# Exploring mutations in a nanobody against an Algimonas SH3 domain-containing protein

The target was an SH3 domain-containing protein from Algimonas: MSSTQKLTLTATATLGGLYHVDADKTPSGFAVPRFVSLKFGKVNARTGPSRNHSIAYQYQRRGLPVIVVAETEMWRKVRDISGDEAWVRKPALSGEKFAVLTTEATLYAKPDASARSLARIEQGALVQLETCSSDGYCLIRTDNGIKGFTEKHALWGAQNID

The starting nanobody, numbered sequentially along its chain, was: QVKLEESGGGSVQAGGSLRLSCAASGHISSNVRMGWFRQVPGKEREGVARITRLLNKLWYADSVRDRFTISQDNAKNTVYLQMNSLKLEDTAIYYCTLLQIDYLRGKIIPEVWGQGTQVTVSS

A model of the two together, with the target as the first chain:
């Protein structure tokens, strides 16, 4: 089994057990679950939805995609690709769409593996997610501004979880 | 086979600073957790700080939060522990650790440990 298949299955496993809440029943007015991204380069993730709860860990990666799995008015419970869950402040999250490469992948000029290769993107790279198609490719933008297509299954953050 | 090489230990007066380094040799994927444990003789080892490299997700023990900073240099496969405002109770043997993780298959390659480096804080 290739490393791509292993990472894809891991990404699928971390999407399990999600409890759906319609947008009209959430404090935010958006559905749960949903992908969002970290707005800042330092985000405290806490054991509960208040400043009085201890910090479980700190994220230091602006743009990291996470899944909102629960909400209160001012707090969001987020799950990362590792499956860990903790609470962050509402203002620490953005609706801007990003994904993390779960494996090394090729960036193509067209949504087709026979197309001209534009670049290789390393495992763990953070990319902005533009659009994804039913043919299994997503248009992404790298941090140095290159746009191109890569396979959707290599991108954690591109999954349809709504 | 992954091997860890620690450096930067030594003696310092209370209130001082030290920077520990841990360089990993061999092929290391980006899906690793690296960090530091410490042990005072006669006591159990305790975690000090960890970083999950893929997520750049940092954890600290409460006793060192805001005084210690873990960081990484992926190009050199190295993690650093900046220890500021050192206290007598920070005296211990500090061990670097590395864990390679395959969440998909439940496989965890056994955690690799460095040999330890002594940190001594005096008044």
């Amino acid at each position: 089994m290739s490393s791509t298949q292993k990472l894809t299955l891991t990404a699928t496993a971390t999407l399990g057990g999600l409890y759906h809440v319609d947008a009209d029943k959430t404090p935010s007015g958006f559905a749960v679950p949903r992908f969002v991204s970290l707005k800042f380069g330092k985000v405290n993730a806490r054991t509960g939805p208040s400043r009085n709860h201890s910090i479980a860990y700190q994220y230091q990666r602006r743009g990291l995609p996470v899944i909102v799995v629960a909400e209160t008015e001012m707090w969001r419970k987020v799950r990362d690709i590792s499956g860990d869950e903790a609470w962050v402040r509402k203002p620490a999250l953005s609706g801007e769409k990003f994904a993390v490469l779960t494996t090394e992948a090729t960036l193509y000029a067209k949504p087709d593996a026979s197309a001209r290769s534009l670049a290789r993107i390393e495992q763990g790279a953070l990319v902005q997610l533009e659009t994804c198609s039913s043919d299994g490719y997503c248009l992404i933008r790298t941090d140095n501004g290159i746009k191109g297509f890569t396979e959707k299954h290599a991108l954690w953050g591109a999954q349809n979880i709504d | 086979q992954v091997k860890l090489e620690e450096s930067g230990g030594g003696s310092v007066q209370a209130g001082g600073s030290l920077r520990l380094s841990c360089a990993a040799s061999g092929h290391i994927s980006s899906n690793v957790r690296m960090g530091w444990f410490r042990q005072v003789p006669g006591k159990e080892r305790e975690g000090v700080a960890r970083i999950t490299r893929l997520l750049n997700k940092l954890w600290y023990a409460d006793s060192v939060r805001d005084r210690f900073t873990i960081s990484q240099d992926n190009a050199k496969n190295t993690v650093y522990l900046q220890m500021n405002s050192l206290k007598l109770e920070d005296t211990a043997i500090y061990y670097c650790t590395l864990l390679q993780i395959d969440y998909l298959r439940g496989k965890i390659i056994p955690e690799v440990w460095g040999q330890g480096t002594q940190v001594t804080v005096s008044s």

All structures and changes in binding described here were predicted by computation, and none was checked by experiment.

## Design 1: K57A

K57, in the nanobody's CDR2, lay against target Y57 and Y59, formed salt bridges with D80 and D84, and hydrogen-bonded to S82. The calculation strongly disfavored alanine here. No reliable binding pose emerged, probably because a methyl group could neither span the tyrosines nor pair with the aspartates. The starting nanobody remained the incumbent.

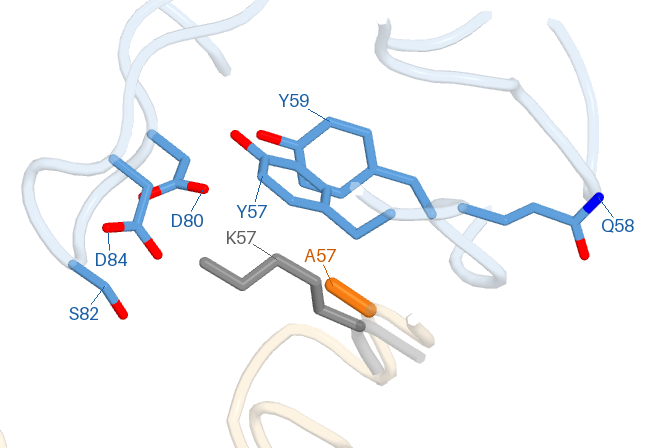
K57A is shown with target Y57, Y59, D80, S82 and D84, with the old side chain gray, the new one orange and target residues blue. Here and below, any dashes link polar atoms that lie close in one sampled model; some don't hold up in repeat predictions, and the text doesn't count them.

## Design 2: L104F

In CDR3, L104 rested against target T10. Phenylalanine was neither favored nor disfavored, so leucine stayed. The pose shifted and the ring met target I81, T102 and Q123, apparently trading one contact patch for another of similar worth.

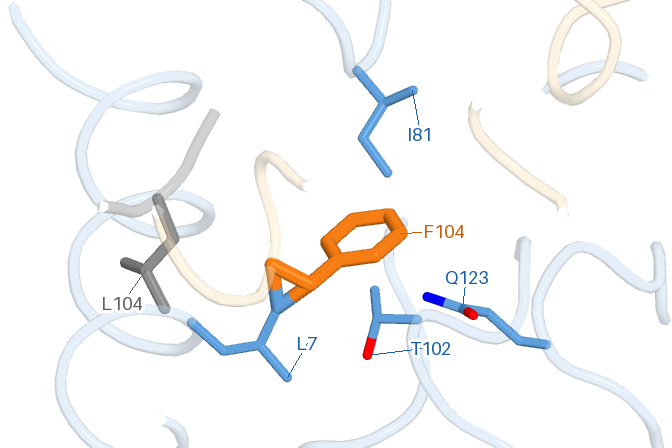
L104F is shown near target I81, T102 and Q123, with the old binder laid onto the new pose.

## Design 3: N31L

N31 in CDR1 had no lasting contact with the target. Its replacement by leucine was strongly favored, and this design became the incumbent. In a shifted pose, L31 settled against target I81 and S82, while binder Y103 lost its contact with S82. A nonpolar side chain probably suited the surface of I81 better than a polar amide, which is costly to strip of water.

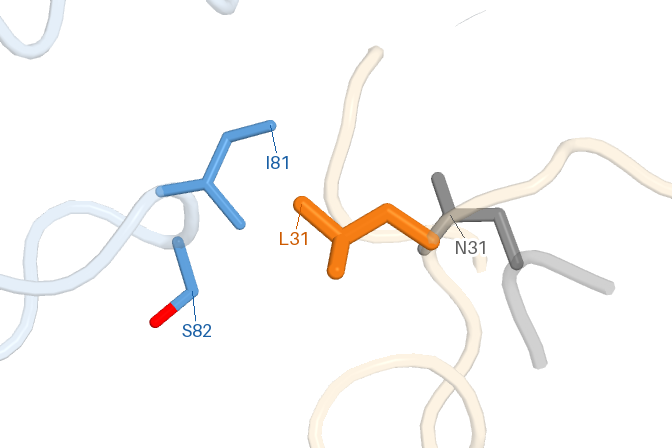
N31L is shown beside target I81 and S82.

## Design 4: S30I

The neighboring CDR1 residue, S30, touched target Q123 in the incumbent. The calculation favored isoleucine, and S30I was carried forward with N31L. I30 kept the Q123 contact and reached target T102, while binder Y103 picked up target T14. The larger, branched side chain likely covered more of this patch than serine could.

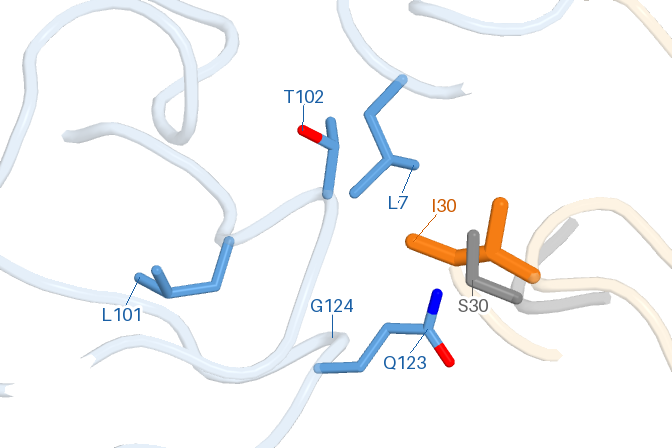
S30I is shown with target L101, T102, Q123 and G124.

## Design 5: Y103M

Y103 in CDR3 now lay against target T10 and T14. Changing it to methionine made no appreciable difference to the calculation, and the incumbent stood. M103 retained only T10, suggesting that the tyrosine ring and its T14 contact contributed little.

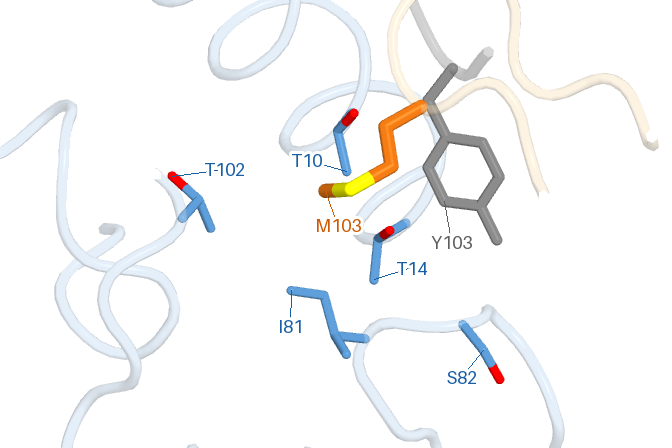
Y103M is shown with target T10, T14, I81, S82 and T102.

## Design 6: R33A+I108V

Neither R33 in CDR1 nor I108 in CDR3 touched the target consistently. Shortening both left the prediction essentially unchanged, and the pair was not kept. The new side chains also lacked stable contacts. Elsewhere, binder L31 gained target L7 and Q123, and framework R65 hydrogen-bonded to the backbone of target I55, while binder L54 and Y103 lost target V100 and T14, respectively. These changes may have offset one another.

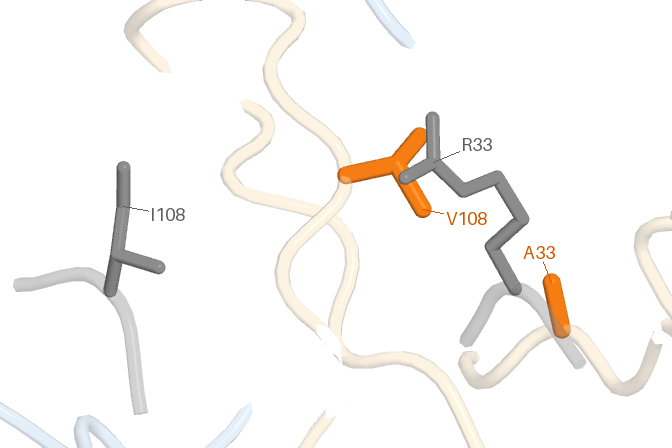
R33A+I108V is shown, with no target residue close enough to be drawn.

## Design 7: N56D+L58K

In CDR2, N56 and L58 made backbone-to-backbone hydrogen bonds with target Q60 and Q58, respectively. Both leaned on Q60, and N56 also bonded to its backbone through the side chain. The double mutation was heavily disfavored and was dropped.

The backbone pairing survived and K58 gained a hydrogen bond to target Q60, but D56 lacked asparagine's side-chain bond, and binder Y103 lost target T14. Aspartate cannot donate a hydrogen bond as an amide does, which may explain the result, although the lysine could equally have contributed.

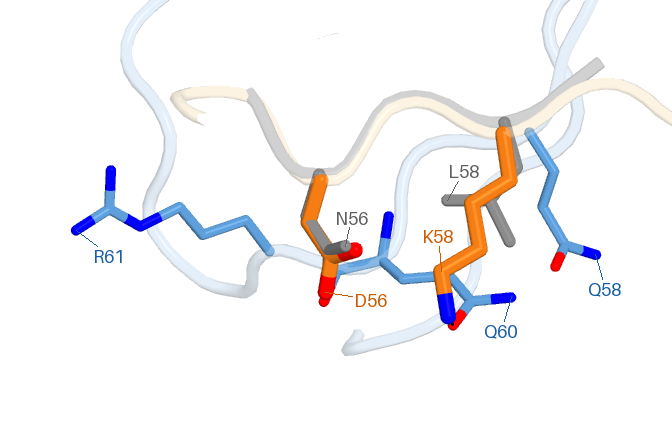
N56D+L58K is shown with target Q58, Q60 and R61.

## Design 8: L55N

L55 in CDR2 nestled against target L64, D80 and I81. Asparagine was strongly disfavored relative to the incumbent, which stayed in place. The pose moved, with N55 touching target Y59 and L64 and hydrogen-bonding to D80, while binder Y103 lost target T14. The new bond apparently could not repay the cost of placing an amide in a largely hydrophobic spot and giving up I81.

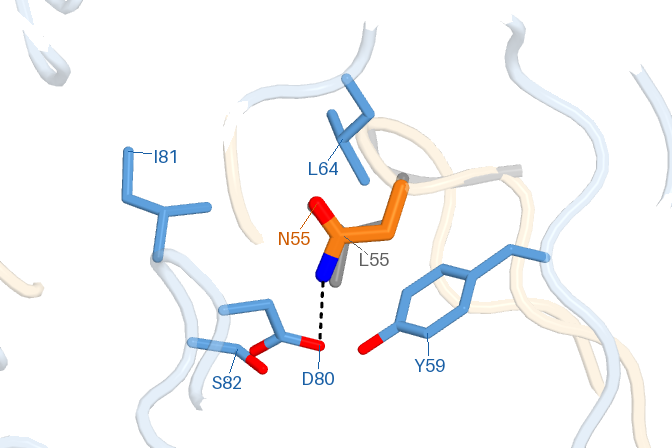
L55N is shown among target Y59, L64, D80, I81 and S82.

## Design 9: K57I

Binder K57 still ran along target Y57 and Y59 and engaged D80, D84 and S82. The calculation disfavored isoleucine by a wide margin, so lysine was retained. As with alanine, the nanobody could not be placed with confidence. Hydrophobic bulk thus seemed no substitute for lysine's reach and positive charge.

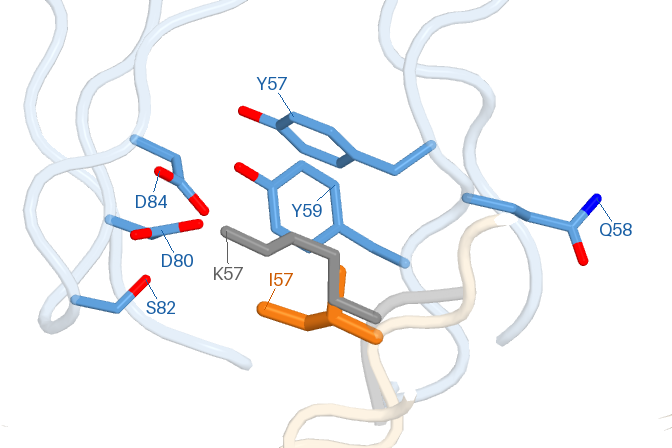
K57I is shown with target Y57, Y59, D80, S82 and D84.

## Design 10: L54G

L54 in CDR2 contacted target V100 and G124, and its backbone hydrogen-bonded to target R61. Glycine proved strongly disfavored and was not adopted. The backbone bond persisted in a shifted pose, but the V100 and G124 contacts vanished. Lost nonpolar packing was the likely cause, perhaps compounded by a more flexible loop.

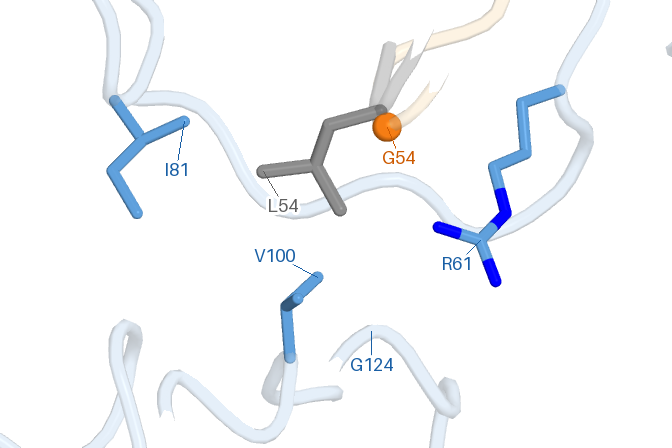
L54G is shown with target R61, I81, V100 and G124.

## Design 11: L55S

This design put serine in place of binder L55, which sat against target L64, D80 and I81. It was disfavored by the calculation, and leucine stayed. S55 only grazed its surroundings, including L64 and I81. Binder L31 gained target L7, and binder Y103 lost target T14. Both polar replacements pointed to a need for hydrophobic packing here, though the contacts did not settle why serine cost less than asparagine.

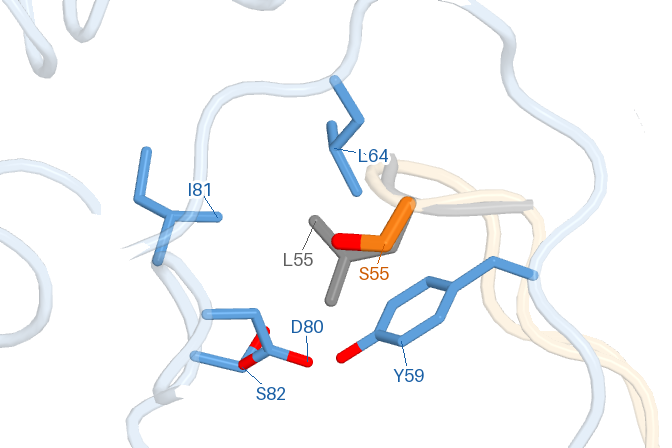
L55S is shown among target Y59, L64, D80, I81 and S82.

## Design 12: Y103F

Mutating binder Y103 to phenylalanine removed the hydroxyl from a residue that touched target T10 and T14. The result was about level with the incumbent, which was kept. The pose shifted and F103 merely brushed target L9 and T10, again suggesting that tyrosine's contacts mattered little.

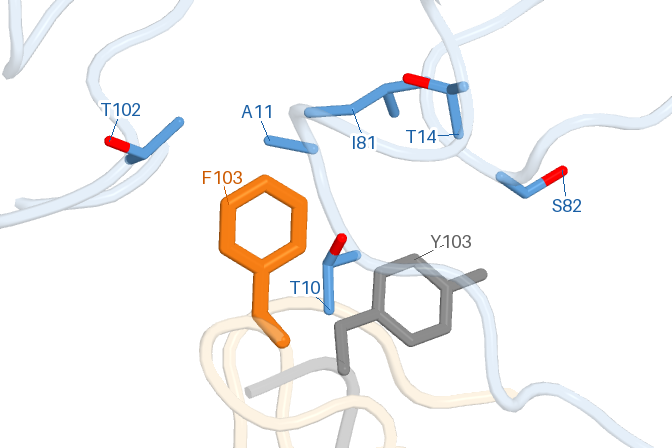
Y103F is shown with target T10, A11, T14, I81, S82 and T102.

## Design 13: N56T+K57H

Binder N56 hydrogen-bonded to target Q60, while binder K57 engaged target Y57, Y59, D80, S82 and D84. Replacing them with threonine and histidine was sharply disfavored, leaving the incumbent unchanged. No trustworthy pose was found. Histidine is shorter than lysine and mostly uncharged at neutral pH, so lost salt bridges would fit the other mutations at position 57, but its effect could not be separated from that of N56T.

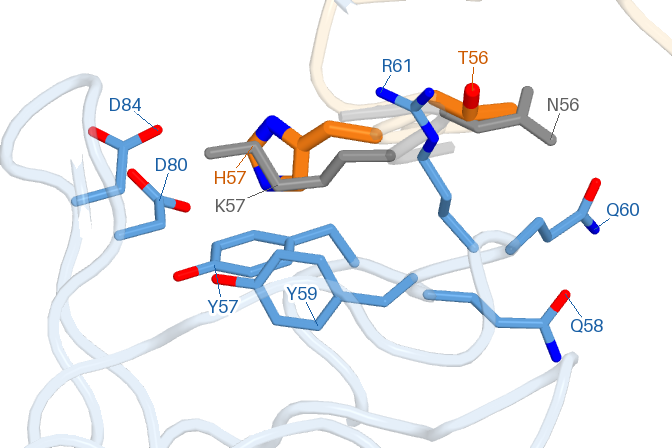
N56T+K57H is shown with target Y57, Y59, Q60, D80 and D84.

## Design 14: L99A+Y103W

Within CDR3, L99 had no persistent target contact, and Y103 rested on target T10 and T14. The calculation favored the pair of mutations, and both joined N31L and S30I in a new incumbent.

The pose shifted, bringing W103 against target I81, T102 and W156, while A99 made no stable contact. The broad indole ring may have exploited a hydrophobic patch that methionine and phenylalanine had not engaged. However, L99A might have helped by reshaping the loop, and neither mutation was tried alone.

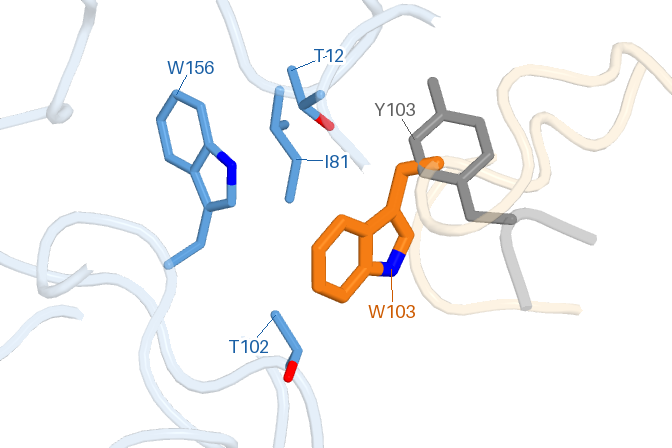
Y103W is shown with target T12, I81, T102 and W156, with the old binder laid onto the new pose.

## Design 15: I30V

I30 in CDR1 contacted target T102 and Q123. Trimming it to valine was neither favored nor disfavored, so isoleucine remained. V30 touched only Q123. The earlier gain over serine may therefore have owed more to a nonpolar, branched side chain than to reaching T102.

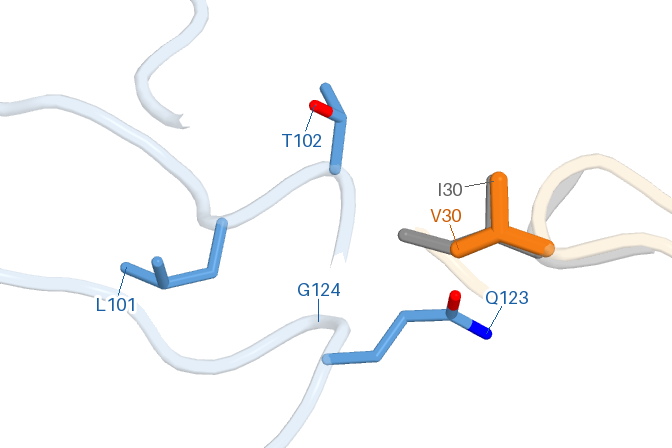
I30V is shown with target L101, T102, Q123 and G124.

## The final design: S30I+N31L+L99A+Y103W

Design 14 was the best overall, strongly favored over the starting nanobody and with a confidently predicted interface. Its sequence was: QVKLEESGGGSVQAGGSLRLSCAASGHISILVRMGWFRQVPGKEREGVARITRLLNKLWYADSVRDRFTISQDNAKNTVYLQMNSLKLEDTAIYYCTLAQIDWLRGKIIPEVWGQGTQVTVSS

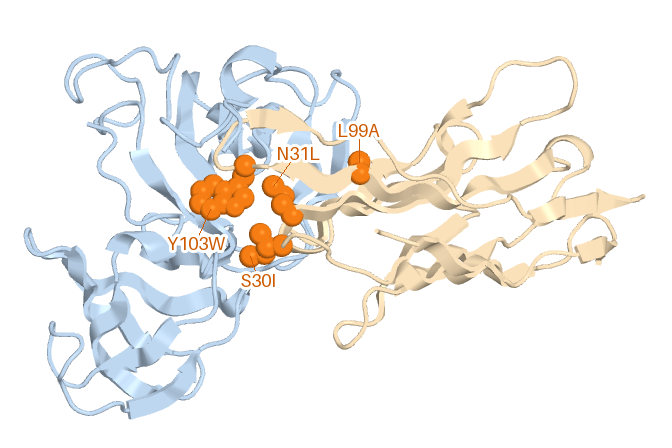
The final complex is shown with the target pale blue, the binder pale orange and the side chains of S30I, N31L, L99A and Y103W as orange spheres.

## What the predictions favored against this target

CDR2 carried the core of the modelled interface. The predictions favored lysine at binder position 57, long enough to lie along target Y57 and Y59 and charged to pair with D80 and D84. They also favored leucines at binder positions 54 and 55, covering the nonpolar surface of target L64, I81 and V100. Binder N56 and L58, paired with the backbone of target Q60 and Q58, were preferred to the replacements tried, though neither was varied alone.

The predicted gains came from around that core: leucine at binder position 31 against target I81 and S82, isoleucine or valine at 30 against target Q123, and tryptophan at 103 against target I81, T102 and W156, together with alanine at 99. The mutations tried at binder positions 33, 104 and 108 made little difference.

The calculations argued against replacing binder K57, removing the side chain of L54, making position 55 polar, or introducing the charged pair N56D+L58K, even where a new hydrogen bond appeared in return.